A binder at this site has to solve a mixed chemical problem. The target, a bacterial DUF4258 domain-containing protein, offers strands where greasy side chains sit among charged ones, with a helix on one side and a glycine-rich tail on the other. An antibody Fv must cover the nonpolar patches without stranding the polar groups. Every structure and binding effect here is computed, and none is measured.

The target sequence is: MRELVRTGRYVMTIHALDAMEDDELTVFDVERCFLTGRIVERQRDRARREWKYLVEGWLTDGSRAAVIAKVTRTGRLVVLTVYLGETGG

The starting Fv, numbered sequentially along each chain, is: VH: QVQLVESGGGLVQPGGSLRLSCAASGFTFDDYDMSWVRQAPGKGLEWVSAIDAYFGKTYYADSVKGRFTISRDNSKNTLYLQMNSLRAEDTAVYYCARVVRRRMTQIDIDVWGQGTLVTVSS VL: QSALTQPASVSGSPGQSITISCTGTSSDIGGSGYVSWYQQHPGKAPKLMIYGNSNRPSGVSNRFSGSKSGNTASLTISGLQAGDEADYYCSSYISGTNKLVFGTGTKVEIK

A model of the two together, with the target as the first chain:
Amino acid sequence: MRELVRTGRYVMTIHALDAMEDDELTVFDVERCFLTGRIVERQRDRARREWKYLVEGWLTDGSRAAVIAKVTRTGRLVVLTVYLGETGG
Amino acid sequence: QVQLVESGGGLVQPGGSLRLSCAASGFTFDDYDMSWVRQAPGKGLEWVSAIDAYFGKTYYADSVKGRFTISRDNSKNTLYLQMNSLRAEDTAVYYCARVVRRRMTQIDIDVWGQGTLVTVSS
Amino acid sequence: QSALTQPASVSGSPGQSITISCTGTSSDIGGSGYVSWYQQHPGKAPKLMIYGNSNRPSGVSNRFSGSKSGNTASLTISGLQAGDEADYYCSSYISGTNKLVFGTGTKVEIK
């Protein structure tokens, strides 16, 4: 998963882009969340042969966030949504 | 136009079962957590159950745990509530609710259906 | 989890301001939980009026404002109008869970 982020081999859904815009987040914030974060939950979608991940990490400004993403059968990383965390509050 | 339409309410005996459905339209159903909220006649709102969008995890109020089952079928844009072992206290209007999680601890309901009445009476 | 505590009713005259309180615990309002407020007219579904303690959804009048301090959230309705006569419910996330709790509800009466 981190290698896909480092090489830019990922996409954002429209829902994820809307969530990013609502929270004034950039692509760099999402990338940092992946690179600093840990997988909190992982689930296999056996019918689609995909993995879903909940990753909690840190944004570029040091605040906390969560990213929900999937890895498709072909190995693509798809960011499904982003939301801010409880850290500091 | 975002819309939630409940169905399946009715009159049922204590100990009986009923299945509620909620048809969703006008939004990407797969991306939203969903919830059921009920309101007994003349009473306040009571959160009943929720199901998350991406992991299918389910959550229940203590008053219904073990008797009610929330589920969703994303291919049909439909939320369900299977209600078993019904009691008089379950008599209420049941609302389908679209949940928005804006932060880890910020959850609100931005779209409500019009409700379906469940009456549990002998 | 006990319901959040609200007064049973609050009344005011047309054009006045009123405030509805919503009191919880350190597990919900007093913690990291954000408060929402819902308006419900008789026989109708609830409508979201305030989210995130103080934010208004598009289409909600700026006469509605929300705040939170300690274990208590408040909804203020300024410039009371006949259309504001309804039941109002607060809600909060319960810390460490994925559950919501609603307040007991407040009936707003004009006059």
């Amino acid at each position: 998963m981190r290698e896909l982020v480092r090489t830019g081999r990922y996409v954002m859904t429209i829902h994820a882009l809307d969530a990013m815009e609502d929270d004034e987040l950039t692509v760099f914030d999402v990338e940092r969340c992946f690179l600093t974060g840990r997988i909190v939950e992982r689930q296999r979608d056996r019918a689609r042969r995909e993995w879903k991940y909940l990753v909690e990490g840190w944004l570029t400004d040091g605040s906390r966030a969560a990213v929900i993403a999937k890895v498709t059968r072909t190995g693509r990383l798809v960011v499904l949504t982003v939301y801010l965390g409880e850290t500091g509050g | 136009q975002v819309q939630l339409v409940e169905s399946g309410g009715g009159l049922v005996q204590p100990g009986g079962s009923l299945r509620l459905s909620c048809a969703a339209s006008g939004f990407t159903f797969d991306d939203y957590d969903m919830s059921w909220v009920r309101q007994a006649p003349g009473k306040g709102l009571e959160w009943v159950s929720a199901i998350d969008a991406y992991f299918g995890k389910t959550y229940y109020a203590d008053s219904v745990k073990g008797r009610f089952t929330i589920s969703r079928d994303n291919s049909k844009n439909t939320l369900y509530l299977q209600m078993n072992s019904l009691r008089a206290e379950d008599t209420a209007v049941y609302y389908c609710a679209r949940v928005v999680r804006r932060r880890m601890t910020q959850i609100d309901i931005d779209v409500w259906g019009q409700g379906t009445l469940v009456t549990v009476s002998s | 989890q006990s319901a959040l505590t609200q007064p049973a009713s609050v009344s005011g005259s047309p054009g006045q301001s009123i405030t509805i309180s919503c009191t919880g615990t350190s597990s919900d309002i007093g913690g990291s939980g954000y408060v929402s407020w819902y308006q419900q007219h008789p026989g109708k579904a609830p409508k979201l009026m305030i989210y995130g303690n103080s934010n208004r959804p598009s289409g909600v009048s700026n006469r509605f404002s929300g705040s939170k301090s300690g274990n208590t959230a408040s909804l203020t309705i300024s410039g009371l109008q006949a259309g504001d006569e309804a039941d109002y419910y607060c809600s909060s996330y319960i810390s460490g869970t994925n559950k919501l709790v609603f307040g007991t509800g407040t009936k707003v009466e004009i006059k």

The first round swaps heavy-chain tyrosine 54 to glutamine and phenylalanine 55 to leucine, both in CDR-H2. Tyr54 rests against the target's Ile68, Leu80 and Thr81, with a backbone hydrogen bond to Lys52. Phe55 lies among the target's Glu41, Gln43, Lys52, Tyr53, Leu54 and Ile68. With both swaps, binding should weaken sharply. The model cannot place this variant reliably. Losing two rings probably removes too much contact surface, though their shares can't be separated.

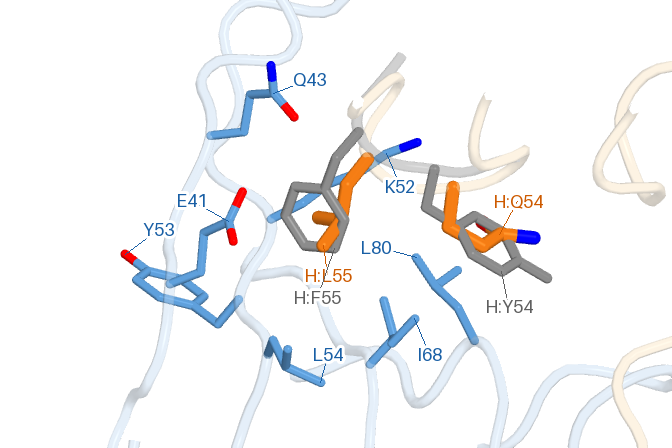
Heavy-chain tyrosine 54 to glutamine and phenylalanine 55 to leucine near target Lys52, Leu54 and Ile68, with old side chains gray, new ones orange and target residues blue. Throughout, dashed lines are the polar contacts of just the one model drawn; only those that persist from model to model count as bonds in the text.

Next comes heavy-chain methionine 104 to leucine, in CDR-H3. Met104 touches the target's Glu56, Ala65, Ala66 and Gly85, and its backbone hydrogen-bonds to that of Leu84. Neither variant nor baseline emerges as the better predicted binder, so methionine stays. Leucine keeps the backbone bond and leans on Tyr83 and Gly85, apparently an even trade.

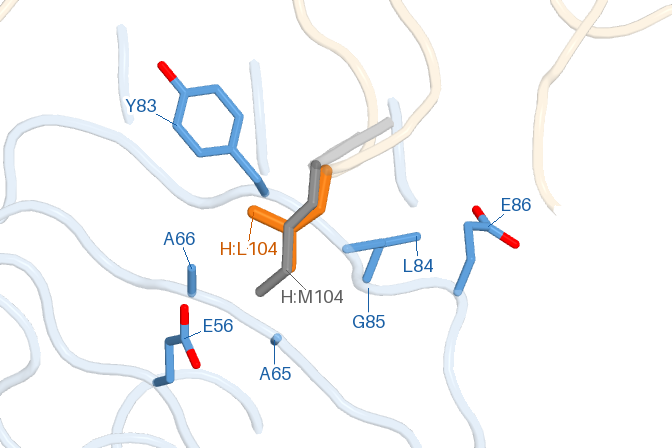
Heavy-chain methionine 104 to leucine, with target Ala66, Tyr83, Leu84 and Gly85.

Round three pairs heavy-chain lysine 57 to serine with light-chain lysine 99 to alanine. Lys57 forms a salt bridge with the target's Glu41, while Lys99 makes no lasting contact. Carrying both, the Fv is expected to bind much like the baseline, which stands. Ser57 only grazes Glu41 and Ala99 stays clear, so the bridge seems dispensable.

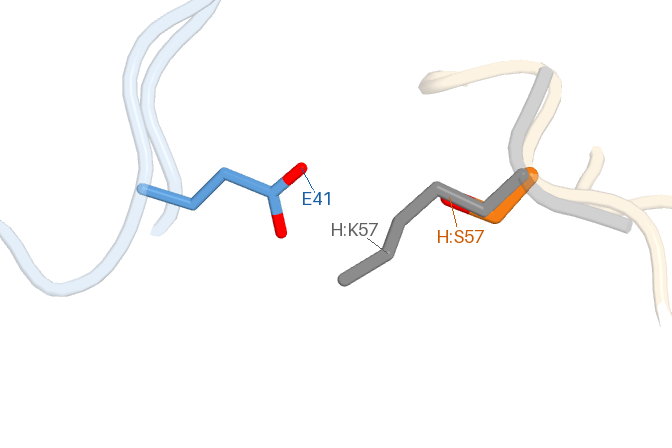
Heavy-chain lysine 57 to serine, beside target Glu41.

Round four takes heavy-chain methionine 104 to arginine, at the spot beside the target's Glu56 and Ala66. Against the baseline, the variant ranks lower for predicted binding. No dependable arrangement emerges, so we can only guess that a bulky charge fits poorly here.

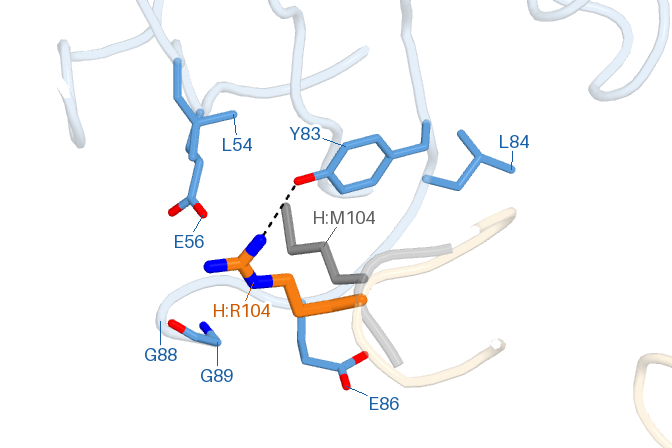
Heavy-chain methionine 104 to arginine, with target Leu54, Glu56, Leu84 and Glu86.

Now heavy-chain glycine 56 goes to aspartate and valine 100 to glutamine. Neither original residue touches the target consistently. According to the prediction, the pair makes the Fv better at holding the target, and it becomes the baseline. The new residues also stay off the target, although heavy-chain Met104 now nestles against its Leu84. An effect on loop shape is possible, but the contacts don't show which swap helps.

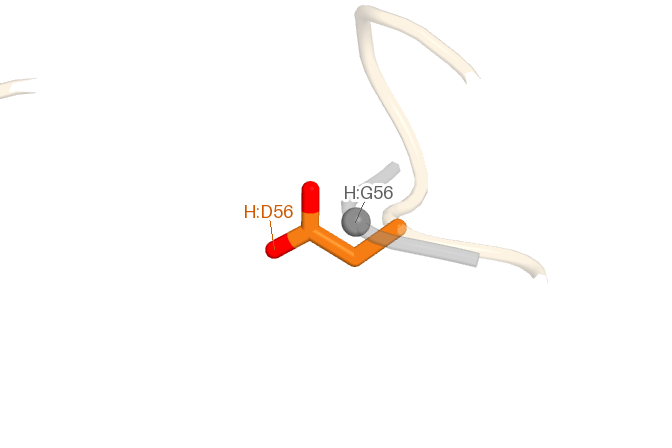
Heavy-chain glycine 56 to aspartate, with no target residue near enough to draw.

Round six combines heavy-chain aspartate 31 to tyrosine, in CDR-H1, with light-chain glycine 96 to serine, in CDR-L3. Asp31 sits against His15 on the target's helix, and Gly96 has no regular partner. The variant is predicted to bind far better and takes over as the baseline. Tyr31 also meets His15, plausibly with a broader face, while Ser96 makes no stable contact. Heavy-chain Met104 gains the target's Glu86 and gives up packing with Glu56, Ala65 and Leu84. This round alone cannot divide the credit.

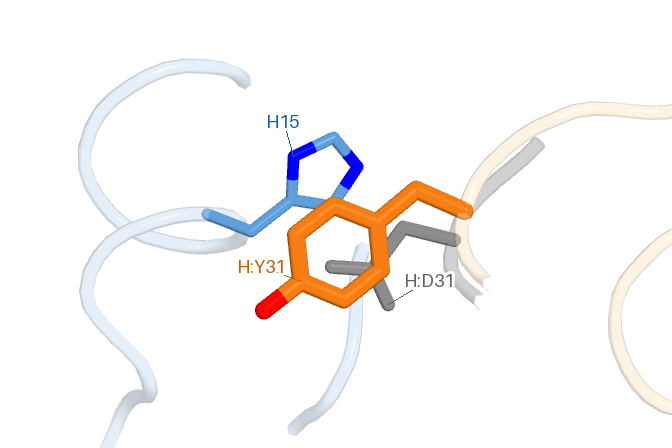
Heavy-chain aspartate 31 to tyrosine, beside target His15.

The next swap is heavy-chain threonine 105 to aspartate. Thr105 brushes Glu86, Gly88 and Gly89 in the target's tail. With this change, binding should strengthen, so it joins the baseline. Asp105 merely skims Gly85 and Glu86, and an acid beside a glutamate offers no obvious explanation.

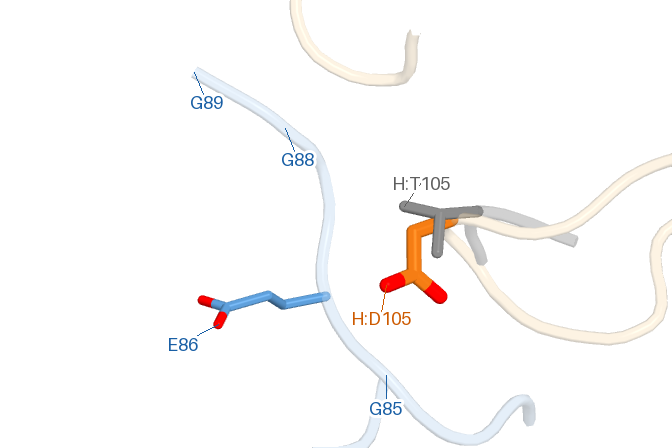
Heavy-chain threonine 105 to aspartate, with target Gly85, Glu86, Gly88 and Gly89.

Round eight changes heavy-chain phenylalanine 55 to tyrosine and arginine 103 to tyrosine. Phe55 occupies its niche by the target's Leu54 and Ile68, and Arg103 lies against the target's Leu84. Of the two designs, the baseline is the better predicted binder by far. The variant's placement is too uncertain to read, and either swap could be responsible.

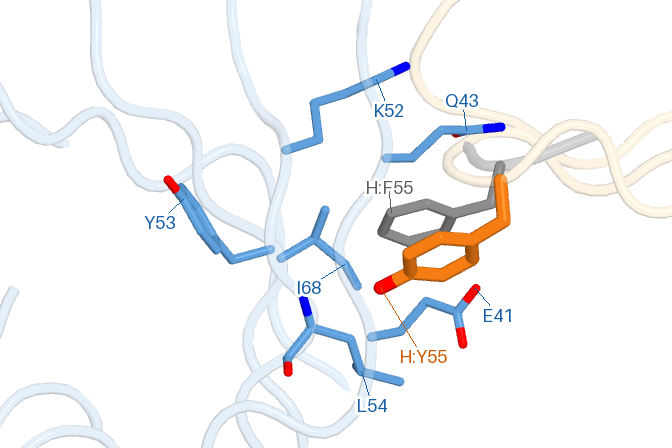
Heavy-chain phenylalanine 55 to tyrosine, with target Gln43, Tyr53, Leu54 and Ile68.

Light-chain serine 96 to histidine follows. In the current baseline, Ser96 just reaches the target's Gly88 and Gly89. Carrying histidine, the Fv is modelled to bind about as well, and serine stays. The ring settles against Gly88, but a glycine at the chain's end probably offers little to grip.

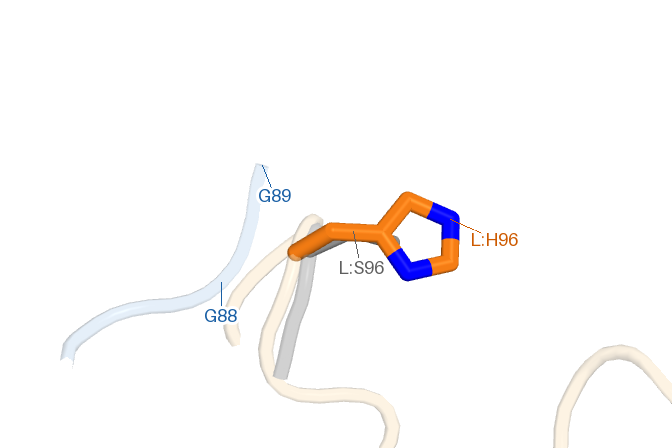
Light-chain serine 96 to histidine, near target Gly88 and Gly89.

Round ten swaps heavy-chain arginine 103, which leans on the target's Leu84, to asparagine. The variant ranks far below the baseline for computed binding. Asn103 still touches Leu84, but neighboring Met104 leaves the target's Leu54 and Glu86 for Glu56, Arg64 and Ala65. Arginine's reach or charge may help seat the whole loop.

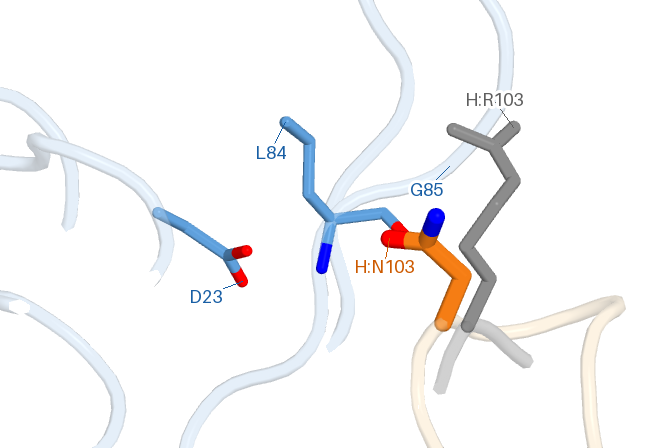
Heavy-chain arginine 103 to asparagine, with target Asp23, Leu84 and Gly85.

Round eleven joins heavy-chain methionine 104 to arginine with light-chain serine 96 to glycine. Met104 now contacts the target's Leu54, Ala66, Tyr83, Gly85 and Glu86, while Ser96 skirts the tail. The prediction says the pair makes the Fv much worse at holding the target. Yet Arg104 keeps those contacts and the backbone bond, adding Thr87 and a salt bridge to Glu56, and Gly96 still skirts the tail. Burying a charge may cost more than the bridge repays. That fits round four, though the glycine could contribute.

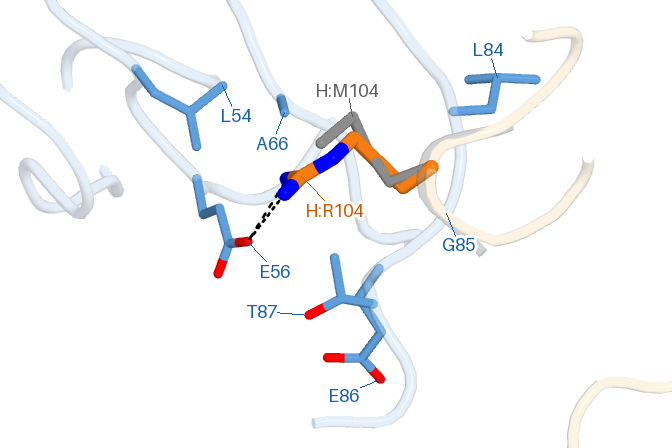
Heavy-chain methionine 104 to arginine, with target Leu54, Glu56, Ala66 and Glu86.

Then comes heavy-chain tyrosine 54 to phenylalanine. In this baseline, Tyr54 hydrogen-bonds to the target's His15 alongside its original contacts. The variant is predicted to bind about the same, so tyrosine remains. Phe54 loses the His15 bond but keeps the rest, while heavy-chain Tyr31 picks up the target's Leu80 and Phe55 its Arg42. The ring seems to matter more than the hydroxyl.

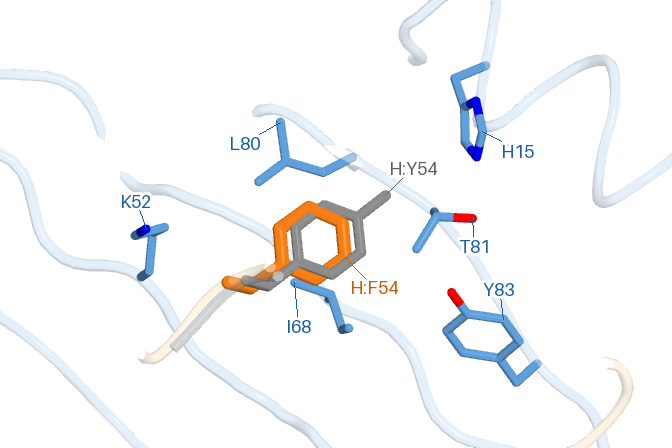
Heavy-chain tyrosine 54 to phenylalanine, with target His15, Ile68, Leu80 and Thr81.

Round thirteen takes heavy-chain tyrosine 54 to asparagine and light-chain serine 96 to glutamate. The tyrosine spans the target's His15, Ile68, Leu80 and Thr81, and the serine hovers by the tail. With both applied, binding should weaken. Asn54 retains only Ile68 and the backbone bond to Lys52, and heavy-chain Phe55 trades the target's Ile68 for Arg42. Glu96 remains peripheral, making the missing ring the likelier, though unproven, cause.

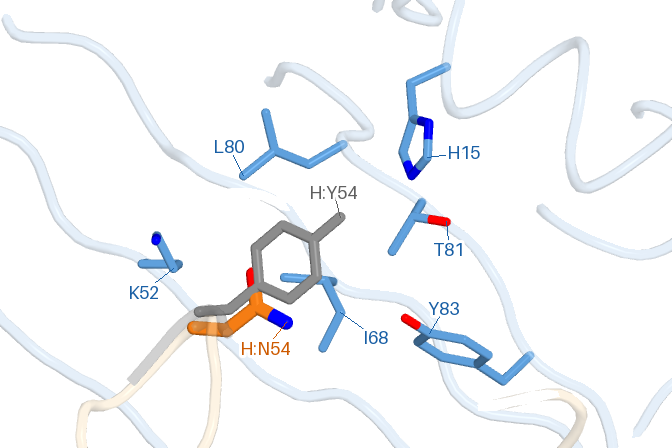
Heavy-chain tyrosine 54 to asparagine, with target His15, Lys52, Ile68 and Leu80.

Heavy-chain tyrosine 31 to serine alters the residue resting on the target's His15. Here the baseline is the better predicted binder. Ser31 has no persistent contact, and the bond from heavy-chain Tyr54 to His15 disappears too. Tyr31 probably both covers the histidine and steadies that bond, which suggests it contributed in round six.

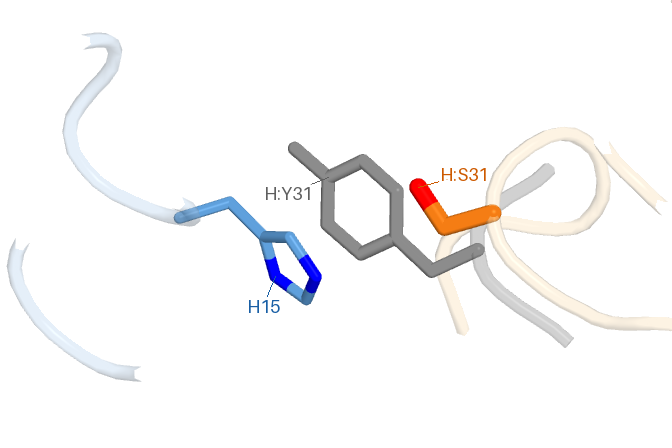
Heavy-chain tyrosine 31 to serine, beside target His15.

Round fifteen swaps heavy-chain tyrosine 54, the ring over the target's Ile68, Leu80 and Thr81, to lysine. Carrying it, the Fv is expected to bind worse than the baseline. Lys54 keeps Ile68 and the backbone bond to Lys52 but loses His15, Leu80 and Thr81. A slender, charged chain apparently cannot replace a flat ring.

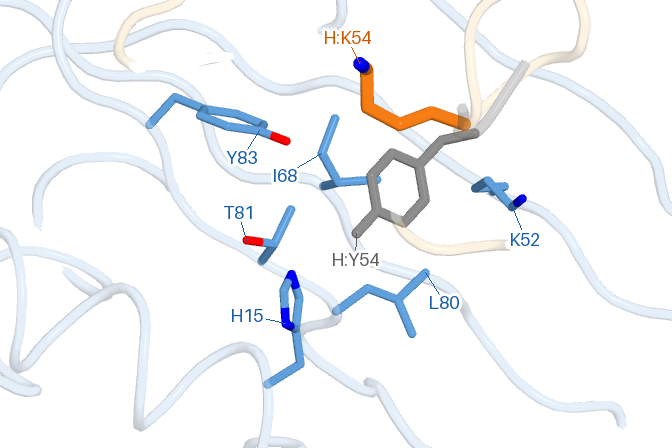
Heavy-chain tyrosine 54 to lysine, with target Lys52, Ile68, Leu80 and Thr81.

Round sixteen pairs heavy-chain phenylalanine 55 to tyrosine with arginine 101 to lysine. Phe55 sits among the target's strands, and Arg101 lies against the target's Tyr83. Compared with the baseline, the variant ranks far lower for predicted binding. Tyr55 keeps its contacts and adds hydrogen bonds to the backbone of Tyr53 and Leu54, while Lys101 still meets Tyr83. The contacts don't explain the drop. Tyr55 also appears in round eight, which makes it suspect, but it is never tested alone.

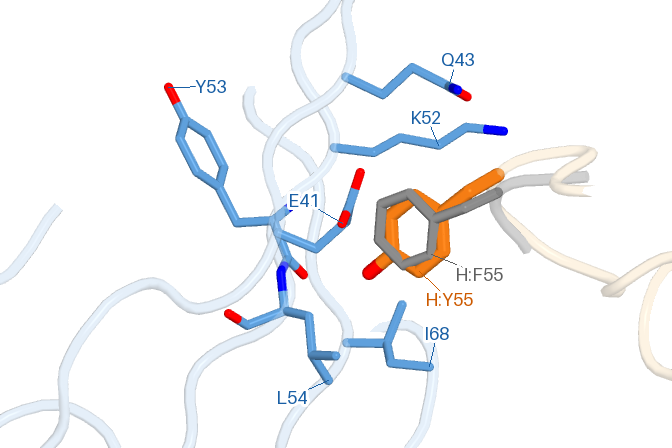
Heavy-chain phenylalanine 55 to tyrosine, with target Gln43, Tyr53, Leu54 and Ile68.

The best design overall is the baseline from round seven, carrying heavy-chain Tyr31, Asp56, Gln100 and Asp105 with light-chain Ser96. It is predicted to bind far better than the start, with a confidently modelled interface.

Its sequence is: VH: QVQLVESGGGLVQPGGSLRLSCAASGFTFDYYDMSWVRQAPGKGLEWVSAIDAYFDKTYYADSVKGRFTISRDNSKNTLYLQMNSLRAEDTAVYYCARVQRRRMDQIDIDVWGQGTLVTVSS VL: QSALTQPASVSGSPGQSITISCTGTSSDIGGSGYVSWYQQHPGKAPKLMIYGNSNRPSGVSNRFSGSKSGNTASLTISGLQAGDEADYYCSSYISSTNKLVFGTGTKVEIK

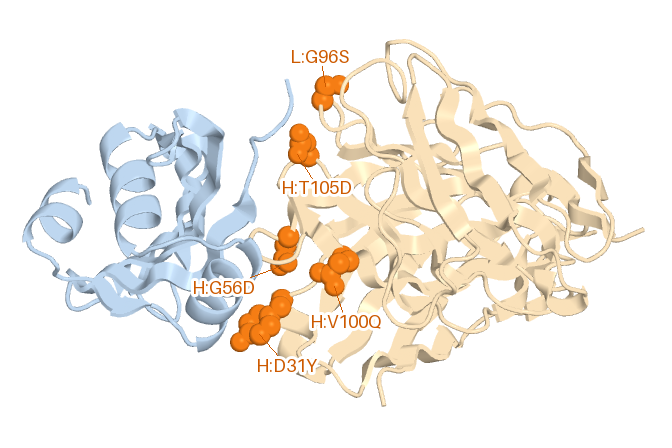
The whole final complex, with the target pale blue, the binder pale orange and side chains that differ from the start as orange spheres.

The predictions favor an interface led by heavy-chain rings: tyrosine at 31 against the target's His15, tyrosine or phenylalanine at 54 over Ile68 and Leu80, and phenylalanine at 55 by Leu54. In CDR-H3, they favor arginine at 103 and a nonpolar methionine or leucine at 104, backbone-bonded to the target's Leu84. Aspartate at 105 and the Asp56 and Gln100 pair are worth keeping, though their benefit is unexplained. Heavy-chain Arg101 is safest left alone, while heavy-chain 57 and light-chain 96 look more forgiving.

On the heavy chain, the predictions argue against serine at 31, nonaromatic polar residues at 54, asparagine at 103, arginine at 104 and, less certainly, tyrosine at 55. Here an extra hydrogen bond or salt bridge is no guarantee of better predicted binding.